User: The target is Proteasome assembly chaperone 4 from Patellogastropoda.

Target sequence: MDVKPCSPSINIHTFSEKISDINVHFQIIQLKDSFCMWIGTGGEMGNMSLAMPGVKGSASQNPSTINIIGDSSNTVCSMLAQKLAKKCGKQVFVSSSLSFDQFLTPLVEKRVFEEWKQHPEIF

Starting minibinder: GYDYDKIETWEDFVKLLDEIVKNVENIEEVFKEIKERVKSMSDEEKQKLLAVLGRVAVQALEDRFPEAVREGNLKDKAFALIIEYAN

Backbone model:
């Protein structure tokens, strides 16, 4: 049995959008039954949250969330991770240093779900 | 001198993850070097970051090298590193 030559690099998908006069960058690292998304402007990692989808057949099918990096006062990463985990049925990490507010948040989330609809194989 | 830095940029995180994947045969040595690189971070930040990196790395290794994971103990090595730093 021959071991296949290893692919040396991780798969990263990148897209960008100008939102409210801010150039927002998105990167997705594709993982086994999961993905890790970063959303930012200046390259800072910022907070990171993890959402795990509910187990089929369990009493709860809502994704659970954990704040891994940063404090619990920033809920946008955890909420987005939860929405994506529920939508995709995958474990999802979301990291961002953006200063989300009531206007930026829905626009960023809209752009993420538009990408999901157009390129579901990335997620 | 090697300047130690926090892992504060997404680019640093991605580079470390890619280094783990590229050096799968030496994953324990790679994690040892990463631990030294982040030595100046607070214990809480370091523990959380290394646990995340370990979790992400396991999934990346299963995605990129499924045969190597099946044939070797790479998953067990990565989990051992996660347990060392995660709750």

Model: Every structure and outcome here is a model's prediction, not a laboratory measurement.

User: Is L17F+F65L tolerated in the binder without loss of affinity?

Model: No, predicted affinity falls. L17 rests against target I10 and I29, and F65 against target C6. The mutant cannot be placed reliably, leaving either edit a possible cause.

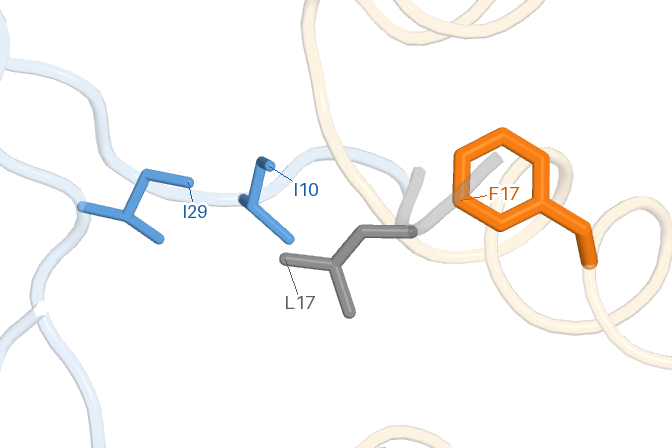
L17F overlaid on the parent pose near target I10 and I29, with the old side chain gray, the new orange and target residues blue. Throughout, dashed lines are the polar contacts of just the one model drawn; the text counts only contacts that most of the models share.

User: Judge W10F+F13L+V52N: does binding drop?

Model: Yes, predicted binding drops sharply, and no dependable pose remains. W10 hydrogen-bonds to target Q27 and lies against I29, C36, W38 and M45. F13 also meets target M45, while V52 meets target M48, I68 and F93. Smaller side chains and a polar asparagine probably suit these greasy surfaces poorly.

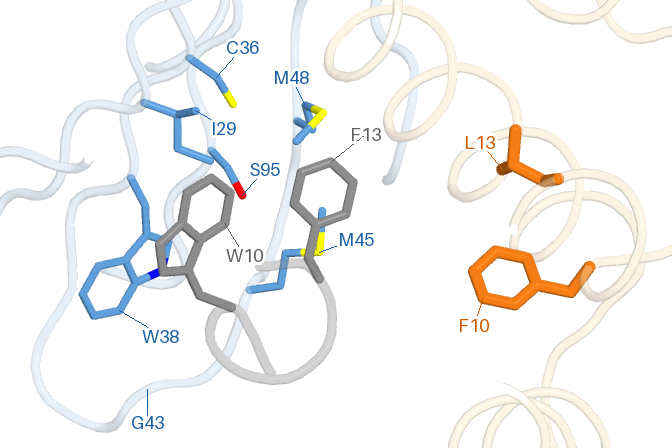
W10F and F13L overlaid on the parent pose near target I29, W38 and M45.

User: Would you keep R55Y+F65Y or drop it?

Model: Keep it; predicted binding improves greatly, making this the parent sequence. R55 only grazes target L50 and F93, whereas Y55 lies against Q91 and F93 and hydrogen-bonds to Q91. Position 65 lets go of target C6. The pose shifts, bringing V14 to target I12, V56 to target C36 and Q59 into a hydrogen bond with target S34. Y55's ring and hydroxyl plausibly drive the gain, though neither edit is isolated.

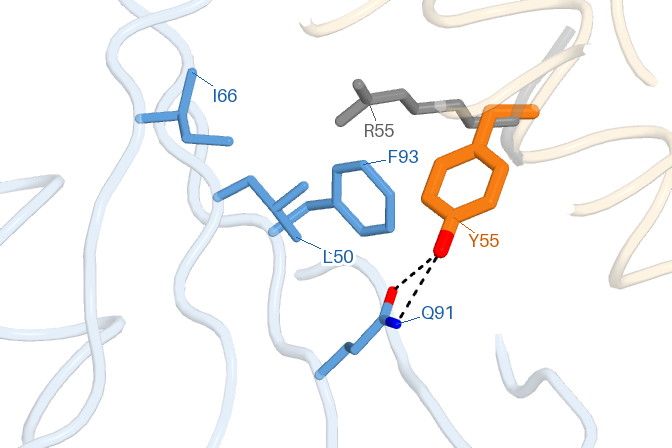
R55Y with target L50, I66, Q91 and F93.

User: Is W10H+D63E+A86I tolerated?

Model: No, much of the predicted affinity is lost, and the placement becomes uncertain. Histidine may cover too little of W10's hydrophobic site, but D63, against target K32, and A86, skimming target I66 to I68, change too.

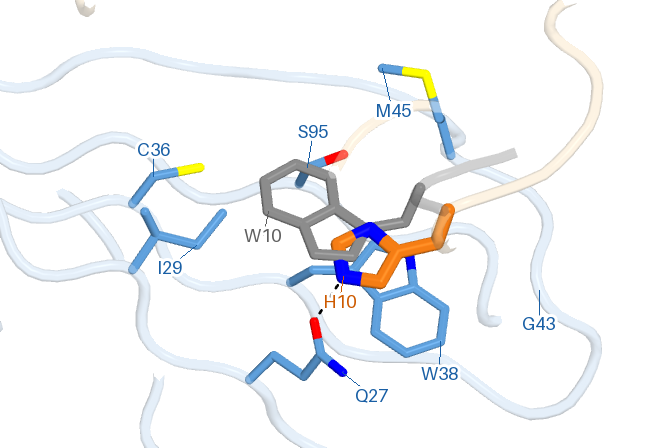
W10H with target Q27, I29, W38 and M45.

User: Does binding drop with Y55M+I82V?

Model: Yes, steeply in the model. M55 touches target I68 instead of Q91 and F93, giving up the hydrogen bond, and the shorter V82 no longer reaches target I68. Q59's bond to target S34 also disappears. This supports a role for Y55, though I82V may share the blame.

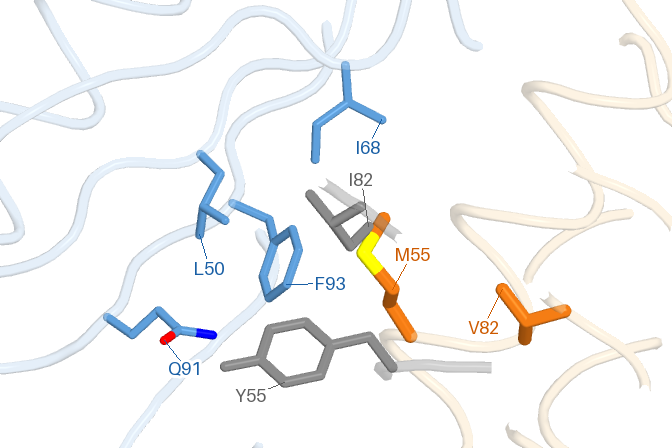
Y55M and I82V with target L50, I68, Q91 and F93.

User: Keep or drop E8K+K22E+Y65L?

Model: Keep it; predicted binding improves, so it becomes the parent sequence. Position 8 loses its backbone hydrogen bond to target M45, position 22 brushes target S9 instead of P8, and 65 still has no lasting contact. Elsewhere T9, D18 and E45 gain contacts with target G43, I10 and I69 respectively, while others fade. The edited residues' own contacts don't explain the gain.

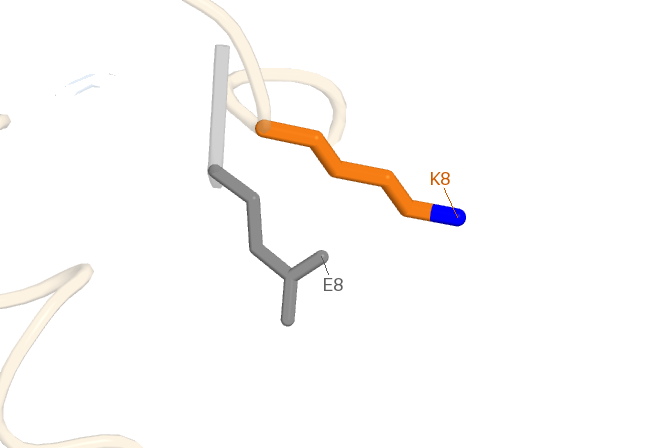
E8K, with no target residue close enough to draw.

User: Is affinity preserved with E22K+E45K+N73G?

Model: Yes, predicted affinity is about unchanged, and the parent sequence stays. Position 22 still skims target S9, 45 still meets target I69, and 73 remains off the interface. Lysine and glutamate both have carbon stems that could lean on isoleucine.

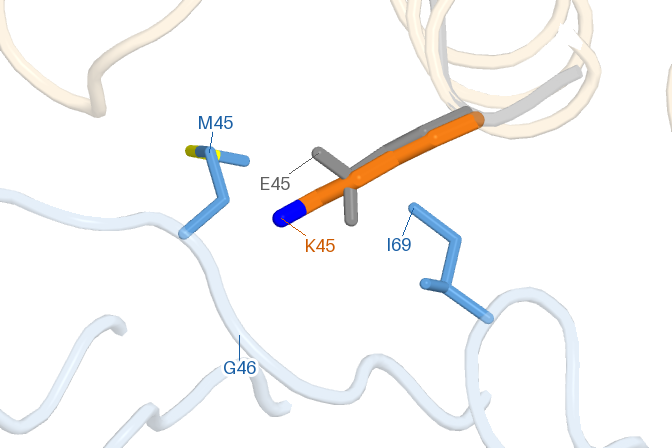
E45K with target M45, G46 and I69.

User: Judge W10D+K48F+Q59Y: does binding drop?

Model: Yes, predicted binding plunges, with no trustworthy pose. Aspartate puts a charge in W10's largely nonpolar site, a likely cost. The edits also disturb K48, against target I68 and I69, and Q59, bonded to target S34.

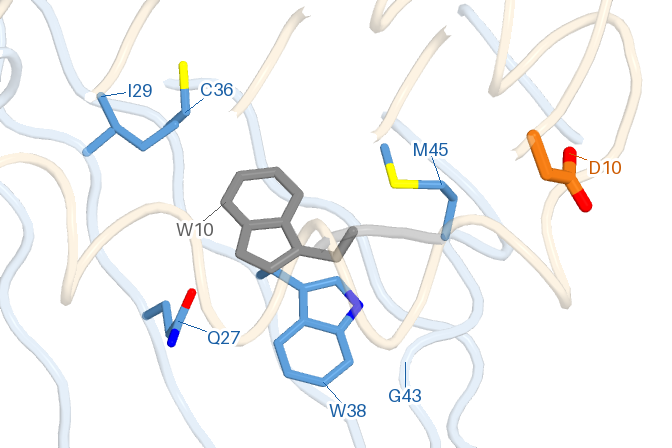
W10D overlaid on the parent pose near target Q27, I29, W38 and M45.

User: Would you keep W10Y+L17N+V21A?

Model: Drop it; predicted binding suffers badly and the model cannot settle on a pose. Besides replacing W10, it makes L17 polar and V21 smaller, probably weakening their hydrophobic cover of target I10.

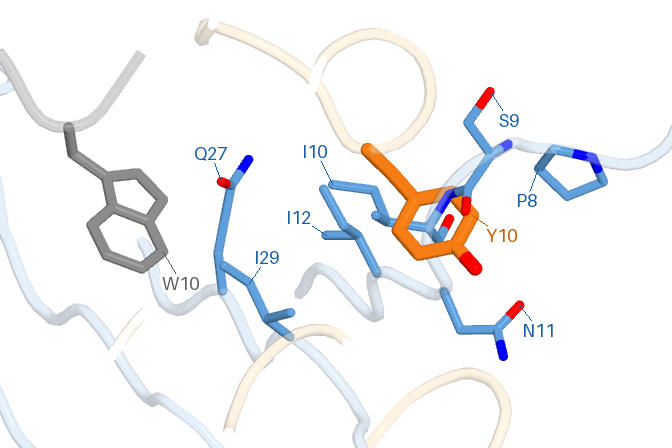
W10Y overlaid on the parent pose near target I10, I12, Q27 and I29.

User: Is F13M+D63A+F79P tolerated?

Model: No, predicted affinity falls heavily, leaving the docking unclear. F13 covers target I29 and M45, D63 forms a salt bridge with target K32, and F79 covers target L50 and M52. Both rings and the charge go, and proline may also distort the binder's fourth helix.

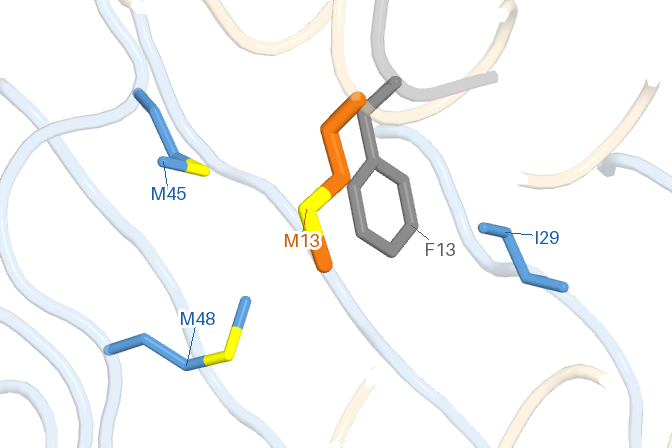
F13M with target I29, M45 and M48.

User: Does binding drop with T9A+V21Q+N87M?

Model: Yes, the predicted drop is large. A9 only grazes target G43, and M87 loses the hydrogen bonds N87 makes to the target backbone at N67 and G70. Q21 keeps contact with target I10 and adds a bond to its backbone, but the pose shifts and D63's salt bridge breaks. The new bond apparently cannot offset these losses.

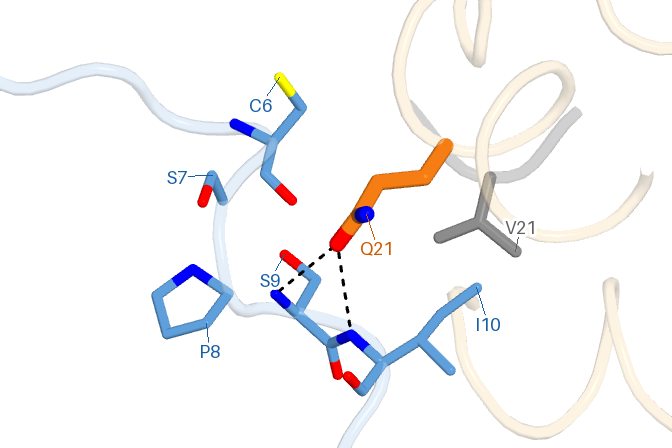
V21Q with target P8, S9 and I10.

User: Keep or drop W10Y+A60S+D63G?

Model: Drop it; predicted binding is far weaker, without a convincing pose. A60 has only slight contact with target L31, so likelier causes are losing tryptophan's broad ring or D63's pairing with target K32. Glycine may also loosen the helix.

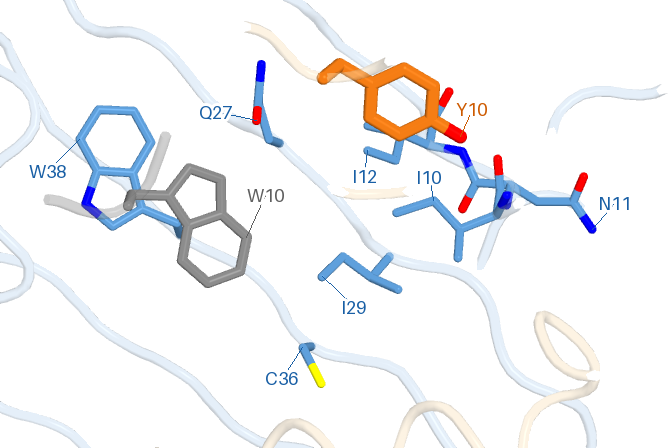
W10Y overlaid on the parent pose near target Q27, I29, C36 and W38.

User: Is E22K+Q59E tolerated?

Model: Yes, with predicted affinity about level, so the parent sequence stands. K22 settles against target S9. E59 retains the contacts with target L31 and S34 and adds hydrogen bonds to the backbone of K32, D33 and S34. Its charge sits near the similarly negative D33, which may cancel that benefit.

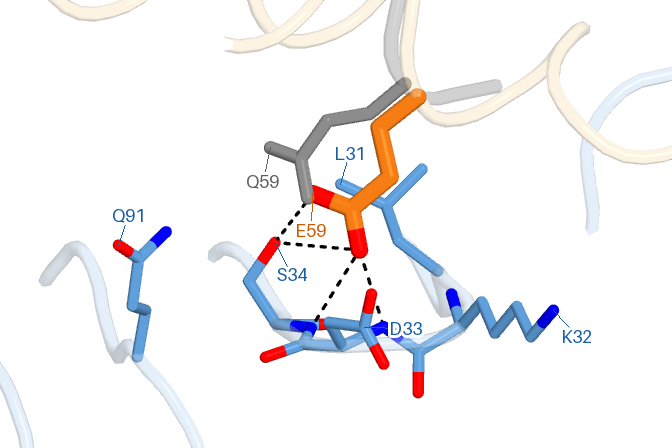
Q59E with target L31, K32, D33 and S34.

User: Judge W10V+D18H+E22H: does binding drop?

Model: Yes, drastically in the prediction, and no pose is reliable. D18 touches target I10 and E22 skims target S9, but W10V is the main suspect. Valine is hydrophobic, yet offers neither tryptophan's reach nor its hydrogen bond to target Q27.

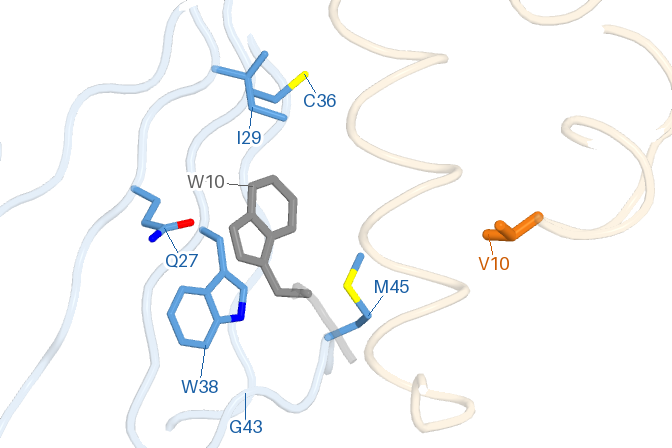
W10V overlaid on the parent pose near target Q27, I29, W38 and M45.

User: Would you keep E22K+E45K?

Model: Either way; predicted binding hardly shifts, so the parent sequence is retained. K22 meets target S9 and K45 meets target I69. The earlier mutant that also has N73G fares alike, suggesting that edit matters little.

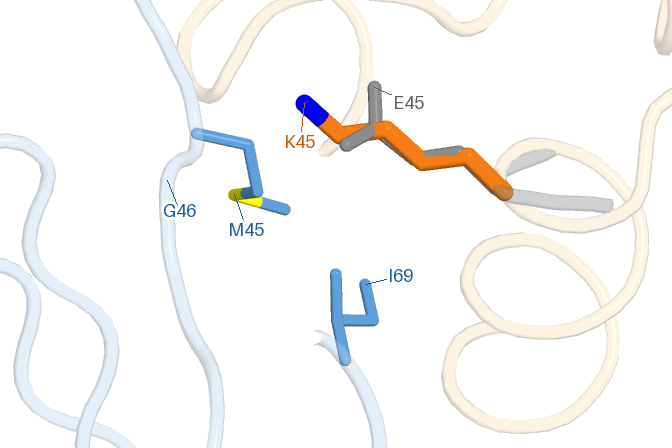
E45K with target M45, G46 and I69.

User: Is L17H+V21W+R64E tolerated?

Model: No, predicted affinity collapses and the binder's position is unresolved. R64 is only in faint contact with target P8. More plausibly, polar histidine and bulky tryptophan fit poorly where L17 and V21 meet target I10.

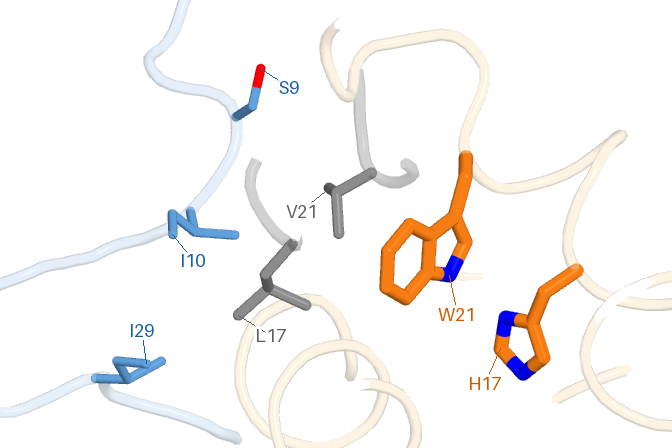
V21W and L17H overlaid on the parent pose near target S9, I10 and I29.

User: Does binding drop with V14F+D63E?

Model: Yes, severely in the model, which finds no firm pose. Phenylalanine may crowd target I12, where V14 sits. Glutamate keeps the charge but could misalign the salt bridge to target K32; the effects cannot be separated.

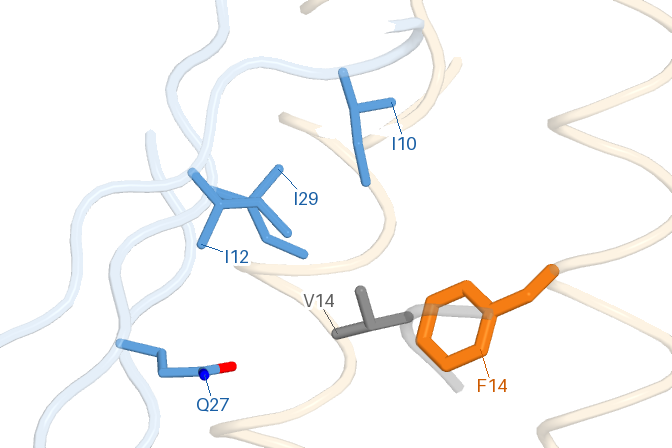
V14F overlaid on the parent pose near target I10, I12, Q27 and I29.

User: Which design is best overall?

Model: The parent sequence, carrying E8K+K22E+R55Y+F65L. It is predicted to bind far better than the start, with a confidently modelled interface.

Final sequence: GYDYDKIKTWEDFVKLLDEIVENVENIEEVFKEIKERVKSMSDEEKQKLLAVLGYVAVQALEDRLPEAVREGNLKDKAFALIIEYAN

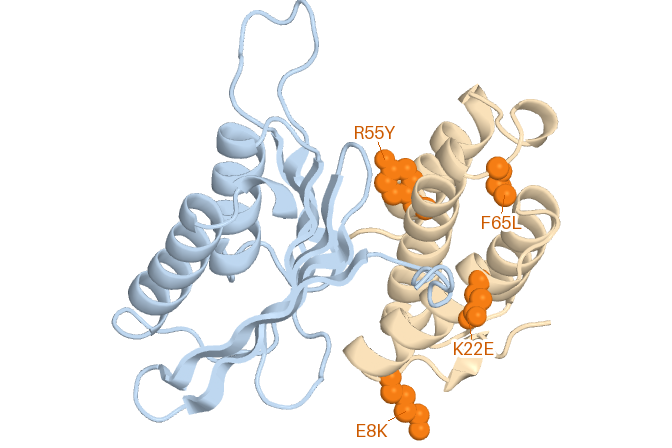
The final complex, target pale blue and binder pale orange, with side chains that differ from the start as orange spheres.

User: What does this target want from a binder?

Model: The predictions favor well-fitted hydrophobic side chains over the target's strands, supported by polar contacts. In the binder, that means W10 against target Q27, I29, W38 and M45, with F13 alongside, and aliphatic V14, L17 and V21 over target I10, I12 and I29. V52, V56, F79 and I82 cover the nonpolar stretch including target L31, M48, L50, I68 and F93.

They also favor Y55 at target Q91 and F93, glutamine or glutamate at 59 for target S34, D63 opposite target K32, and N87 along the target backbone. Binder positions 22 and 45 accept either charge.

The predictions argue against replacing W10, putting polar or bulky residues at 17 and 21, enlarging V14, or removing Y55 or D63. Because edits always come in groups, these preferences remain inferences about each position.